The starting design is a nanobody (VHH) that sits against a helical surface of its target, a lysozyme inhibitor LprI-like N-terminal domain-containing protein from Bacillota. All structures and binding outcomes here are computational estimates, and none has been measured.

Target sequence, possibly one domain of the protein: MKIAASKSYELWDAELNKIYGVLKQNLSKNEMEALKQKQRQWINYRDSQAEEAFNSVGRGTMGPLLEMETKASLTKDRCYELVDLYMK

Starting design, numbered sequentially rather than by an antibody scheme: DVQLVESGGGLVQPGGSLRLSCAASGRTFSNYYMGWFRQAPGKEREFVVAIRPDGTTLDAVSLEGRFTISRDNAKNTVYLQINSLRPEDTAVYYCASRLRFSRSGGFREKNFDYWGQGTLVTVSS

Folding the sequences together gives this model.
């Protein structure tokens, strides 16, 4: 369960990095600087939500699983967000 | 579970500004993405801006930063500040919400679960 969630996160993180690389090539300098700031904000949001998910349950295997599932889900969502916002 | 009521629409001149409000009631507001969509006559509803539970924002790039969203979690209220209004901004503006995760991802109409009735903004000379 945690290994599958970790693999899901890794796959979506790789996809996010590909999308970001495409945007780096296509956006103006000013647009890319704005995106960098939004990406920093999003990373803080992702990690805060994953920590909240970890802390929502008692000790055992559920906390790390929920944390990783949350990171995977938010990373997937961010991929679609960037496509919708920048790649219509 | 969540009820959304927009206000603040009206008639404005080009170059003017307007502030829309969206009052939310029902479930905990703090777990929701809140967003604004608009629908011009004869067009499909389109995404404008959204704000995450932590206050970070997502903007449609085509709107050139003229639209600013904010939220007041204590008042369960979301605001949309619209500046430098243009005739093409004439539309019904809808407040919408979704949980922090989308099954499909993104900020399309189908990704939002709750909608307000809309408030009309008319920009005319």
């Amino acid at each position: 369960m945690k290994i599958a969630a970790s693999k899901s996160y890794e796959l979506w993180d790789a996809e996010l990095n590909k999308i970001y690389g495409v945007l780096k090539q296509n956006l103006s300098k000013n647009e890319m600087e704005a995106l960098k700031q939004k990406q920093r904000q999003w990373i803080n949001y992702r990690d805060s939500q994953a920590e909240e998910a970890f802390n929502s349950v008692g000790r055992g295997t559920m906390g790390p699983l929920l944390e990783m599932e949350t990171k995977a889900s938010l990373t997937k969502d961010r991929c679609y967000e960037l496509v919708d916002l920048y790649m219509k | 579970d969540v009820q959304l009521v927009e206000s603040g629409g009206g008639l404005v001149q080009p170059g003017g500004s307007l502030r829309l409000s969206c009052a939310a009631s029902g479930r905990t507001f703090s777990n929701y993405y809140m967003g604004w969509f608009r629908q011009a006559p004869g067009k499909e509803r389109e995404f404008v801006v959204a704000i995450r539970p932590d206050g970070t924002t997502l903007d449609a790039v085509s709107l050139e930063g003229r639209f600013t969203i904010s939220r007041d979690n204590a008042k369960n209220t979301v605001y949309l500040q619209i500046n430098s209004l243009r005739p093409e901004d004439t539309a019904v503006y809808y407040c919408a919400s979704r949980l922090r995760f989308s099954r499909s991802g993104g900020f399309r109409e189908k990704n939002f679960d709750y909608w307000g009735q809309g408030t009309l903004v008319t920009v005319s000379s």

CDR2 lies across the target's K38, Q41, W42 and Y45 and reaches E81 and L85. CDR3 meets the target's Q49 and E52 and runs along the helix from S73 to D84, pairing arginines with acidic side chains. Framework residues F47 and V61 rest on the target's L85 and Y86.

The first design carries G106→K in CDR3, where the glycine backbone hydrogen-bonds to the target's D77. The predicted effect is impaired binding. The model cannot place this binder reliably. Lysine might seem suited to such an acidic helix, but the loop may need glycine's small size or flexibility to approach it.

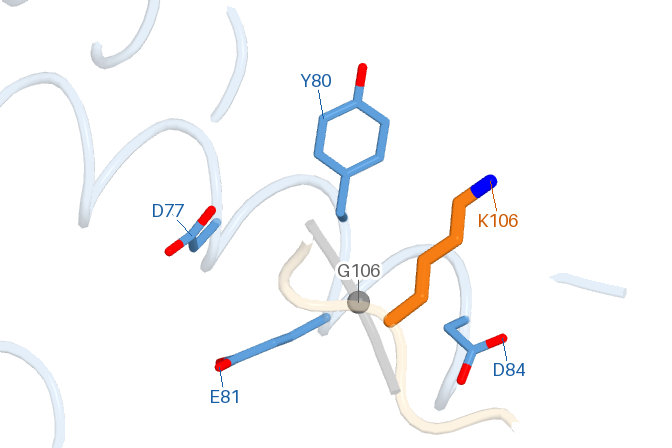
G106→K beside the target's D77, Y80, E81 and D84, with the old side chain in gray, the new one in orange and target residues in blue. Dashes in these pictures mark polar contacts in a single prediction; a bond that most other predictions lack is treated as absent in the text.

Next come Y33→I in CDR1 and G105→H in CDR3. The tyrosine only grazes the target's Y45, L74, D77 and E81, and the glycine brushes D77 and Y80. This sequence is predicted to bind about as tightly as the working design, which stays unchanged. I33 makes no consistent contact, while H105 lies against the target's K76, D77 and Y80. A gain may offset a loss, or neither edit may matter much.

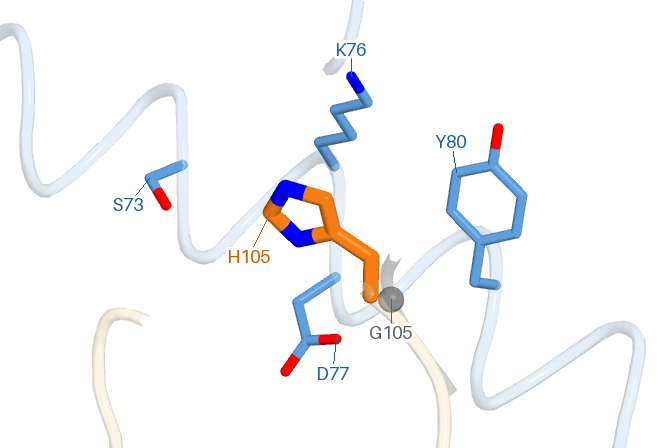
G105→H with the target's S73, K76, D77 and Y80.

R108→L replaces a CDR3 arginine that rests on the target's D84 and forms a salt bridge with it. Computationally, this binder compares very unfavorably with the working design. No dependable pose emerges. Leucine cannot pair with a carboxylate, so the lost salt bridge is a likely cause.

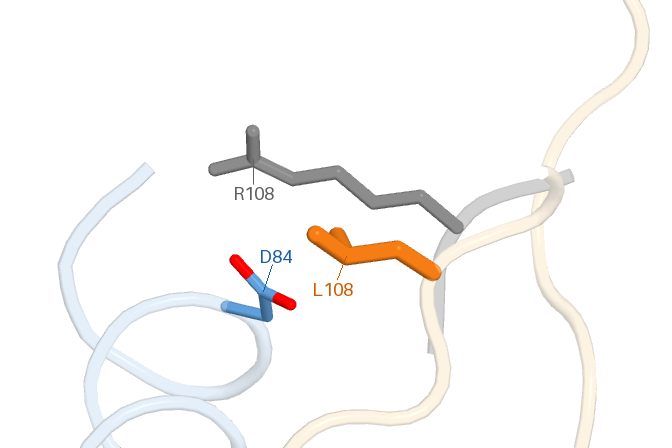
R108→L laid onto the earlier design's pose, with the target's D84.

In CDR2, D54→L and T56→Y replace residues that lie against the target's Y45 and Q41, respectively. What follows in the prediction is a large loss of binding. The binder's position becomes uncertain. The added bulk may crowd this turn against the target, though the pair does not reveal each edit's share.

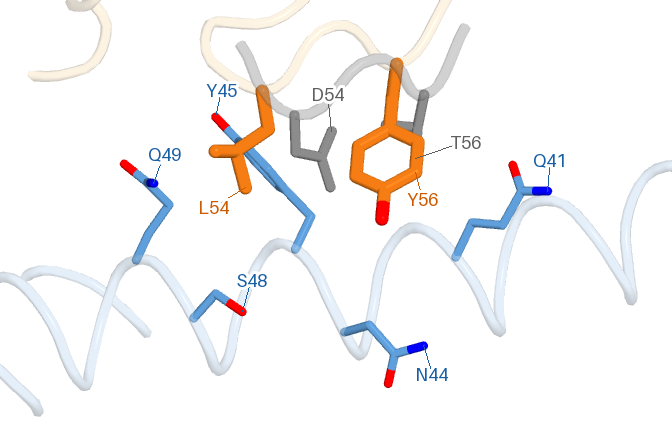
D54→L and T56→Y with the target's Q41, N44, Y45, S48 and Q49.

T56→S removes a methyl group from the threonine that meets the target's Q41. The sequence is predicted to bind more tightly, and it becomes the working design. S56 only skims the target's Q41 and Y45. Since it gains no firm contact, the benefit may come from letting the rest of CDR2 settle more comfortably.

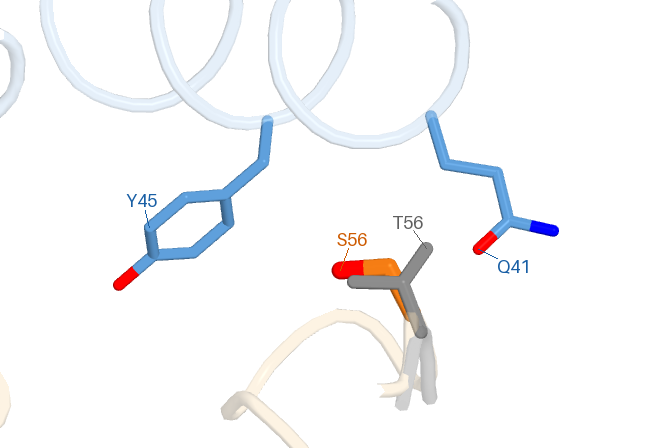
T56→S with the target's Q41 and Y45.

R100→Y changes a CDR3 arginine that lies along the target's Q49, hydrogen-bonds to it and forms a salt bridge with E52. In the calculation, this binder fares far worse than the working design. It finds no reliable pose. Tyrosine gives up the charge pair and puts a rigid ring in place of a flexible chain, and either might unsettle this version of the loop.

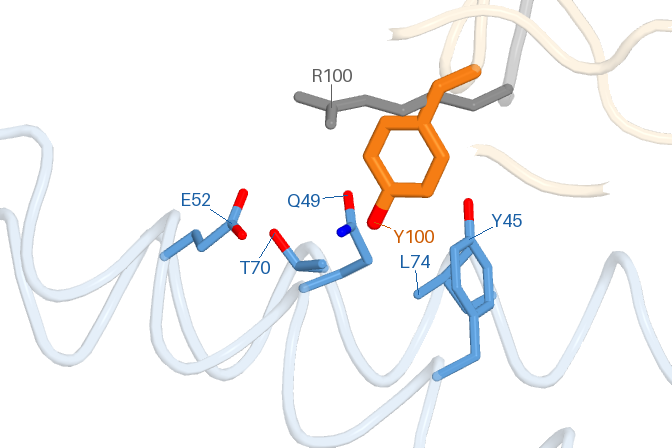
R100→Y with the target's Y45, Q49, E52, T70 and L74.

The next design combines Y33→E with D54→G. In the working design, Y33 now leans on the target's Y45 and hydrogen-bonds to D77, while D54 also touches Y45. The predicted result is severe impairment. The model settles on no clear arrangement. Glutamate brings negative charge near the target's D77 and E81, and glycine removes a side chain from against Y45, so either edit could be responsible.

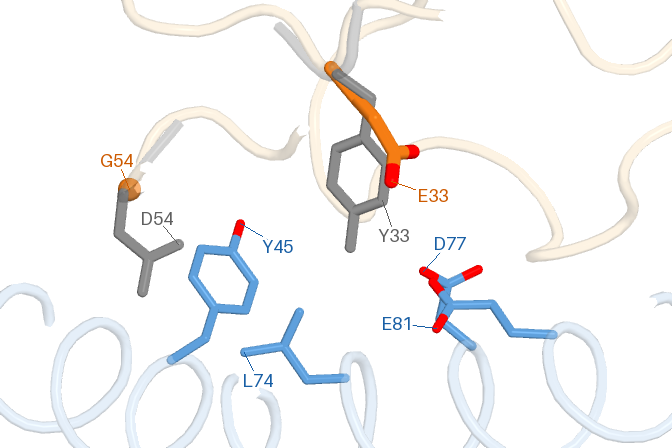
Y33→E and D54→G laid onto the earlier design's pose, with the target's Y45, L74, D77 and E81.

D54→E lengthens the aspartate beside the target's Y45 by a methylene group and keeps its charge. This sequence is expected to bind far more loosely. Its placement is again unresolved. Charge alone is evidently not enough, and aspartate's short shape may fit against the ring or support the CDR2 turn. The leucine and glycine designs are consistent with this, although each carries another edit.

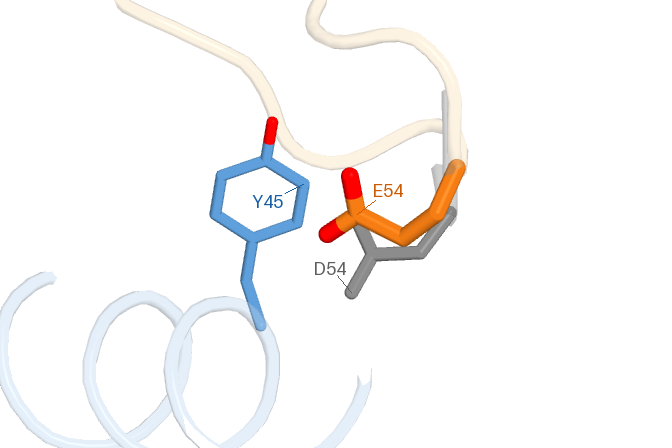
D54→E with the target's Y45.

R100→Y is now paired with F107→L, also in CDR3. R100 engages the target's Q49 and E52, while F107 covers E81 and L85 and hydrogen-bonds to D84 through its backbone. Computationally, this binder compares favorably with the working design and replaces it, carrying both edits forward.

Y100 lies against the target's Y45 and Q49 and hydrogen-bonds to Q49, and L107 keeps the phenylalanine's contacts. Elsewhere, the binder's T57 regains a backbone hydrogen bond to the target's K38, and R108 reaches the target's K88, while F101 leaves the target's L74. Because R100→Y alone does so poorly, F107→L makes the difference in this setting, perhaps by letting the loop seat differently. Its effect without the tyrosine is untested.

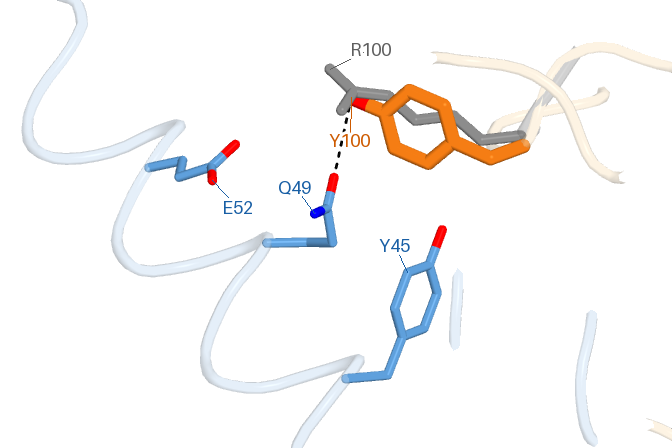
R100→Y with the target's Y45, Q49 and E52.

L58→R alters a CDR2 leucine nestled against the target's E81 and L85. The modelled consequence is a large drop in binding. No trustworthy pose is found. Arginine could in principle pair with E81, but it puts charge against the target's nonpolar L85 and near its R78, where leucine probably fits better.

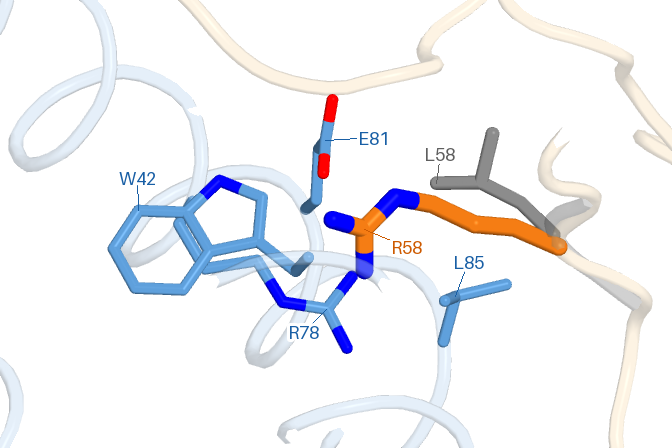
L58→R laid onto the earlier design's pose, with the target's W42, R78, E81 and L85.

S56→Y puts an aromatic ring where serine lightly touches the target's Q41 and Y45. The sequence is predicted to bind much more loosely. The model cannot position it with confidence. With serine favored over threonine and tyrosine disfavored even on its own, this position appears to need a small side chain.

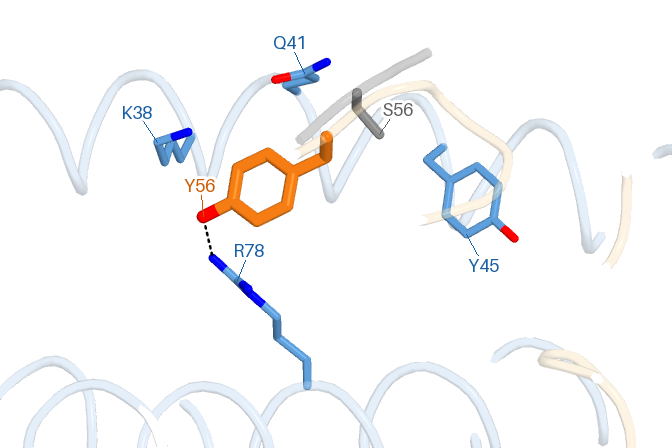
S56→Y with the target's K38, Q41, Y45 and R78.

G106→D revisits the glycine whose backbone bonds to the target's D77. By calculation, this binder falls far below the working design. Its pose is undetermined. Repulsion from the acidic helix may contribute, but positively charged lysine is also disfavored here, so limited room or a need for glycine's backbone geometry better explains both results.

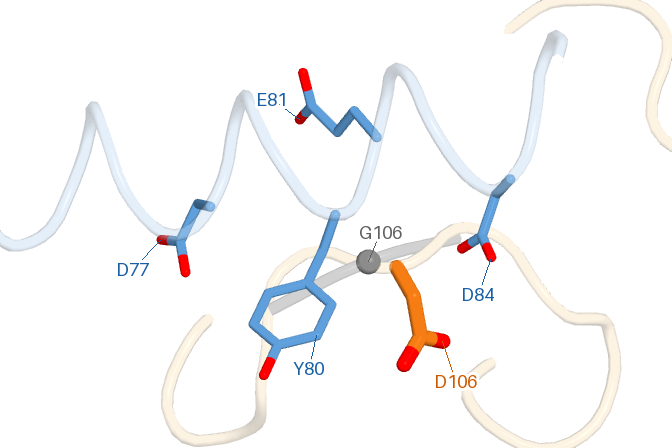
G106→D with the target's D77, Y80, E81 and D84.

Y100→W enlarges the ring that rests on the target's Y45 and Q49 and hydrogen-bonds to Q49. No net effect on binding is predicted, and the working design keeps its tyrosine. W100 instead meets the target's T70 and L74, and the binder's R108 loses touch with the target's K88. The new contacts seem to compensate for the old, suggesting that the bond to Q49 is replaceable.

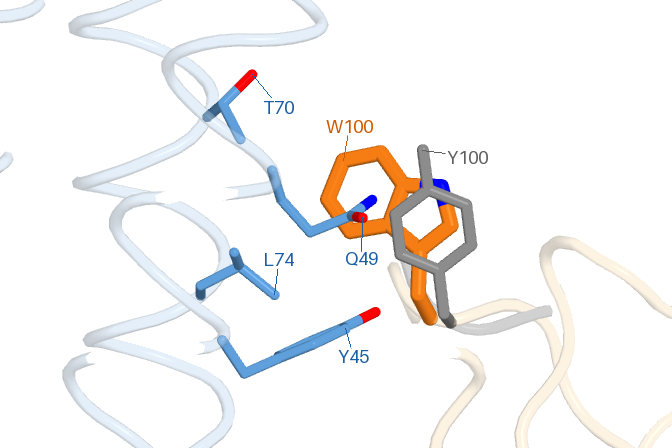
Y100→W with the target's Y45, Q49, T70 and L74.

T57→G strips the side chain from a CDR2 threonine that hydrogen-bonds to the target's K38 through both side chain and backbone. This sequence is expected to bind far less tightly. G57 retains only the backbone bond, and the binder's R108 again separates from the target's K88. The missing hydroxyl probably matters, and glycine may also leave the loop too flexible.

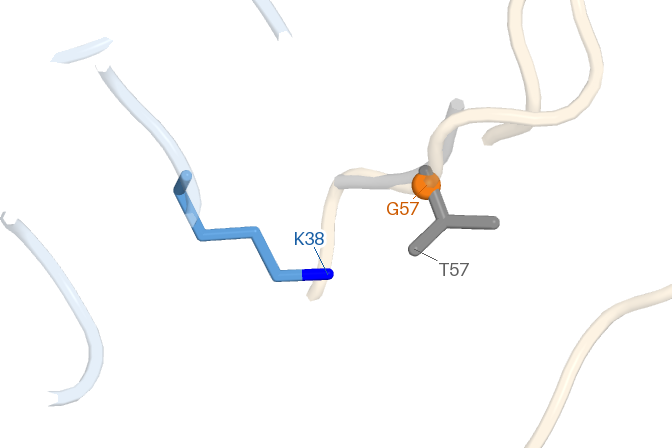
T57→G with the target's K38.

Y100→V substitutes a small branched side chain for the tyrosine at the target's Y45 and Q49. Computationally, this binder outperforms the working design and takes its place. V100 makes only glancing contact with the target's Y45, Q49, L74 and D77, but the binder's Y33 now presses against E81 and its F101 returns to L74. A smaller residue may let these neighbors sit closer to the target, which seems worth more than the tyrosine's own contacts.

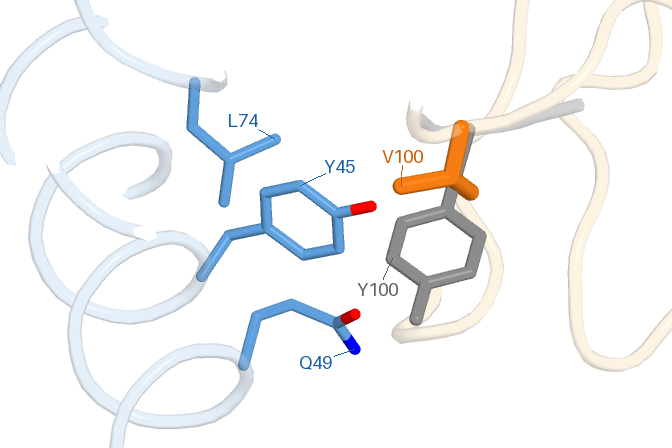
Y100→V with the target's Y45, Q49 and L74.

Y33→K and R108→E are made together. Y33 hydrogen-bonds to the target's D77 and E81 and leans on E81, while R108 forms its salt bridge with D84. The prediction is a large impairment of binding. K33 now only grazes the target's K88, suggesting a shifted pose, and E108 has no lasting contact. Placing an acid opposite D84 is a plausible cause, in keeping with R108→L, but the loss of the tyrosine may also contribute.

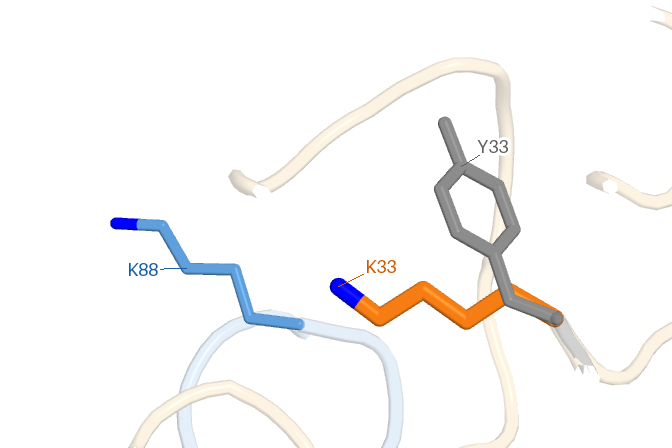
Y33→K beside the target's K88, with the old binder laid onto the new pose.

D59→N neutralizes a CDR2 aspartate that forms a salt bridge with the target's K38 in the working design. The sequence is predicted to bind with about the same tightness, so D59 stays. N59 hydrogen-bonds to the same lysine, which suggests that a polar partner is enough at this position.

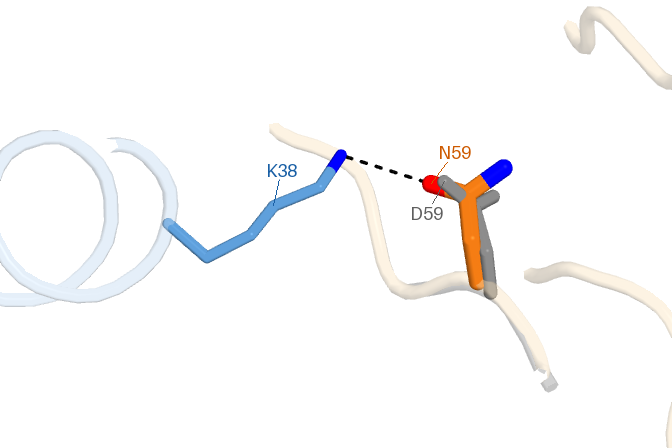
D59→N with the target's K38.

S104→G trims a CDR3 serine that brushes the target's K76 and Y80. In the model, this binder performs comparably to the working design, and the edit is not kept. G104 has the same faint contacts, while the binder's V100 sits more firmly on the target's Y45. The serine side chain appears to add little.

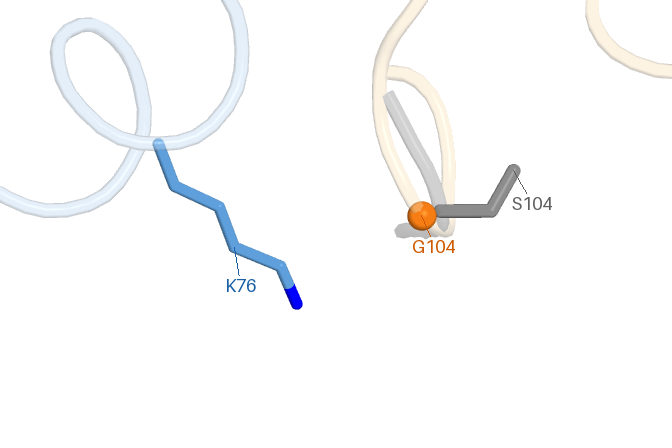
S104→G with the target's K76.

The best design overall carries T56→S, R100→V and F107→L. It is predicted to bind far better than the start, with a confidently modelled interface.

Final design: DVQLVESGGGLVQPGGSLRLSCAASGRTFSNYYMGWFRQAPGKEREFVVAIRPDGSTLDAVSLEGRFTISRDNAKNTVYLQINSLRPEDTAVYYCASRLVFSRSGGLREKNFDYWGQGTLVTVSS

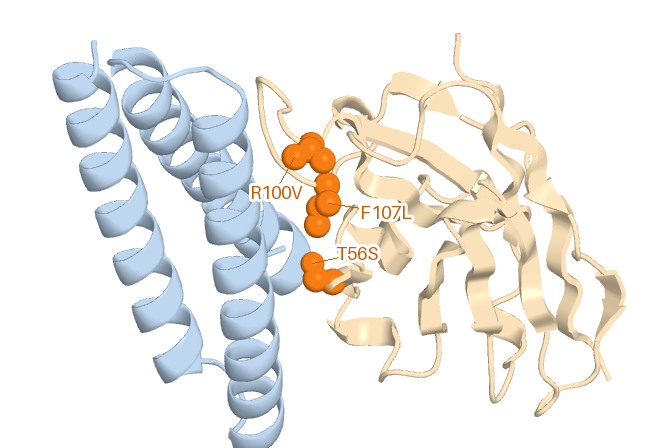
The final complex, with the target in pale blue, the binder in pale orange and side chains that differ from the start as orange spheres.

Along the target's acidic helix, the predictions favor a binder with arginine at 108 for D84, glycine at 106 beside D77, and leucines at 58 and 107 over E81 and L85, though L107 is tested only with an altered position 100. The binder's R98 and R52 also form salt bridges with the target's D77 and E81, and F101 covers T70 and L74, but these are never edited. Y33 hydrogen-bonds to the target's D77 and E81, although its individual value is unresolved.

On the CDR2 side, the predictions favor aspartate at 54 against the target's Y45, a small serine at 56 near Q41, and threonine at 57 with a polar residue at 59 for K38. Once L107 is present, a compact valine is preferred to an aromatic ring at 100, while 104 accepts serine or glycine. The edits to avoid are bulk at 56, a longer acid at 54, glycine at 57, arginine at 58, a charged side chain at 106 and loss of the positive charge at 108. Overall, the predictions favor keeping the polar anchors and trimming selected side chains around them, probably because this lets the loops fit more closely.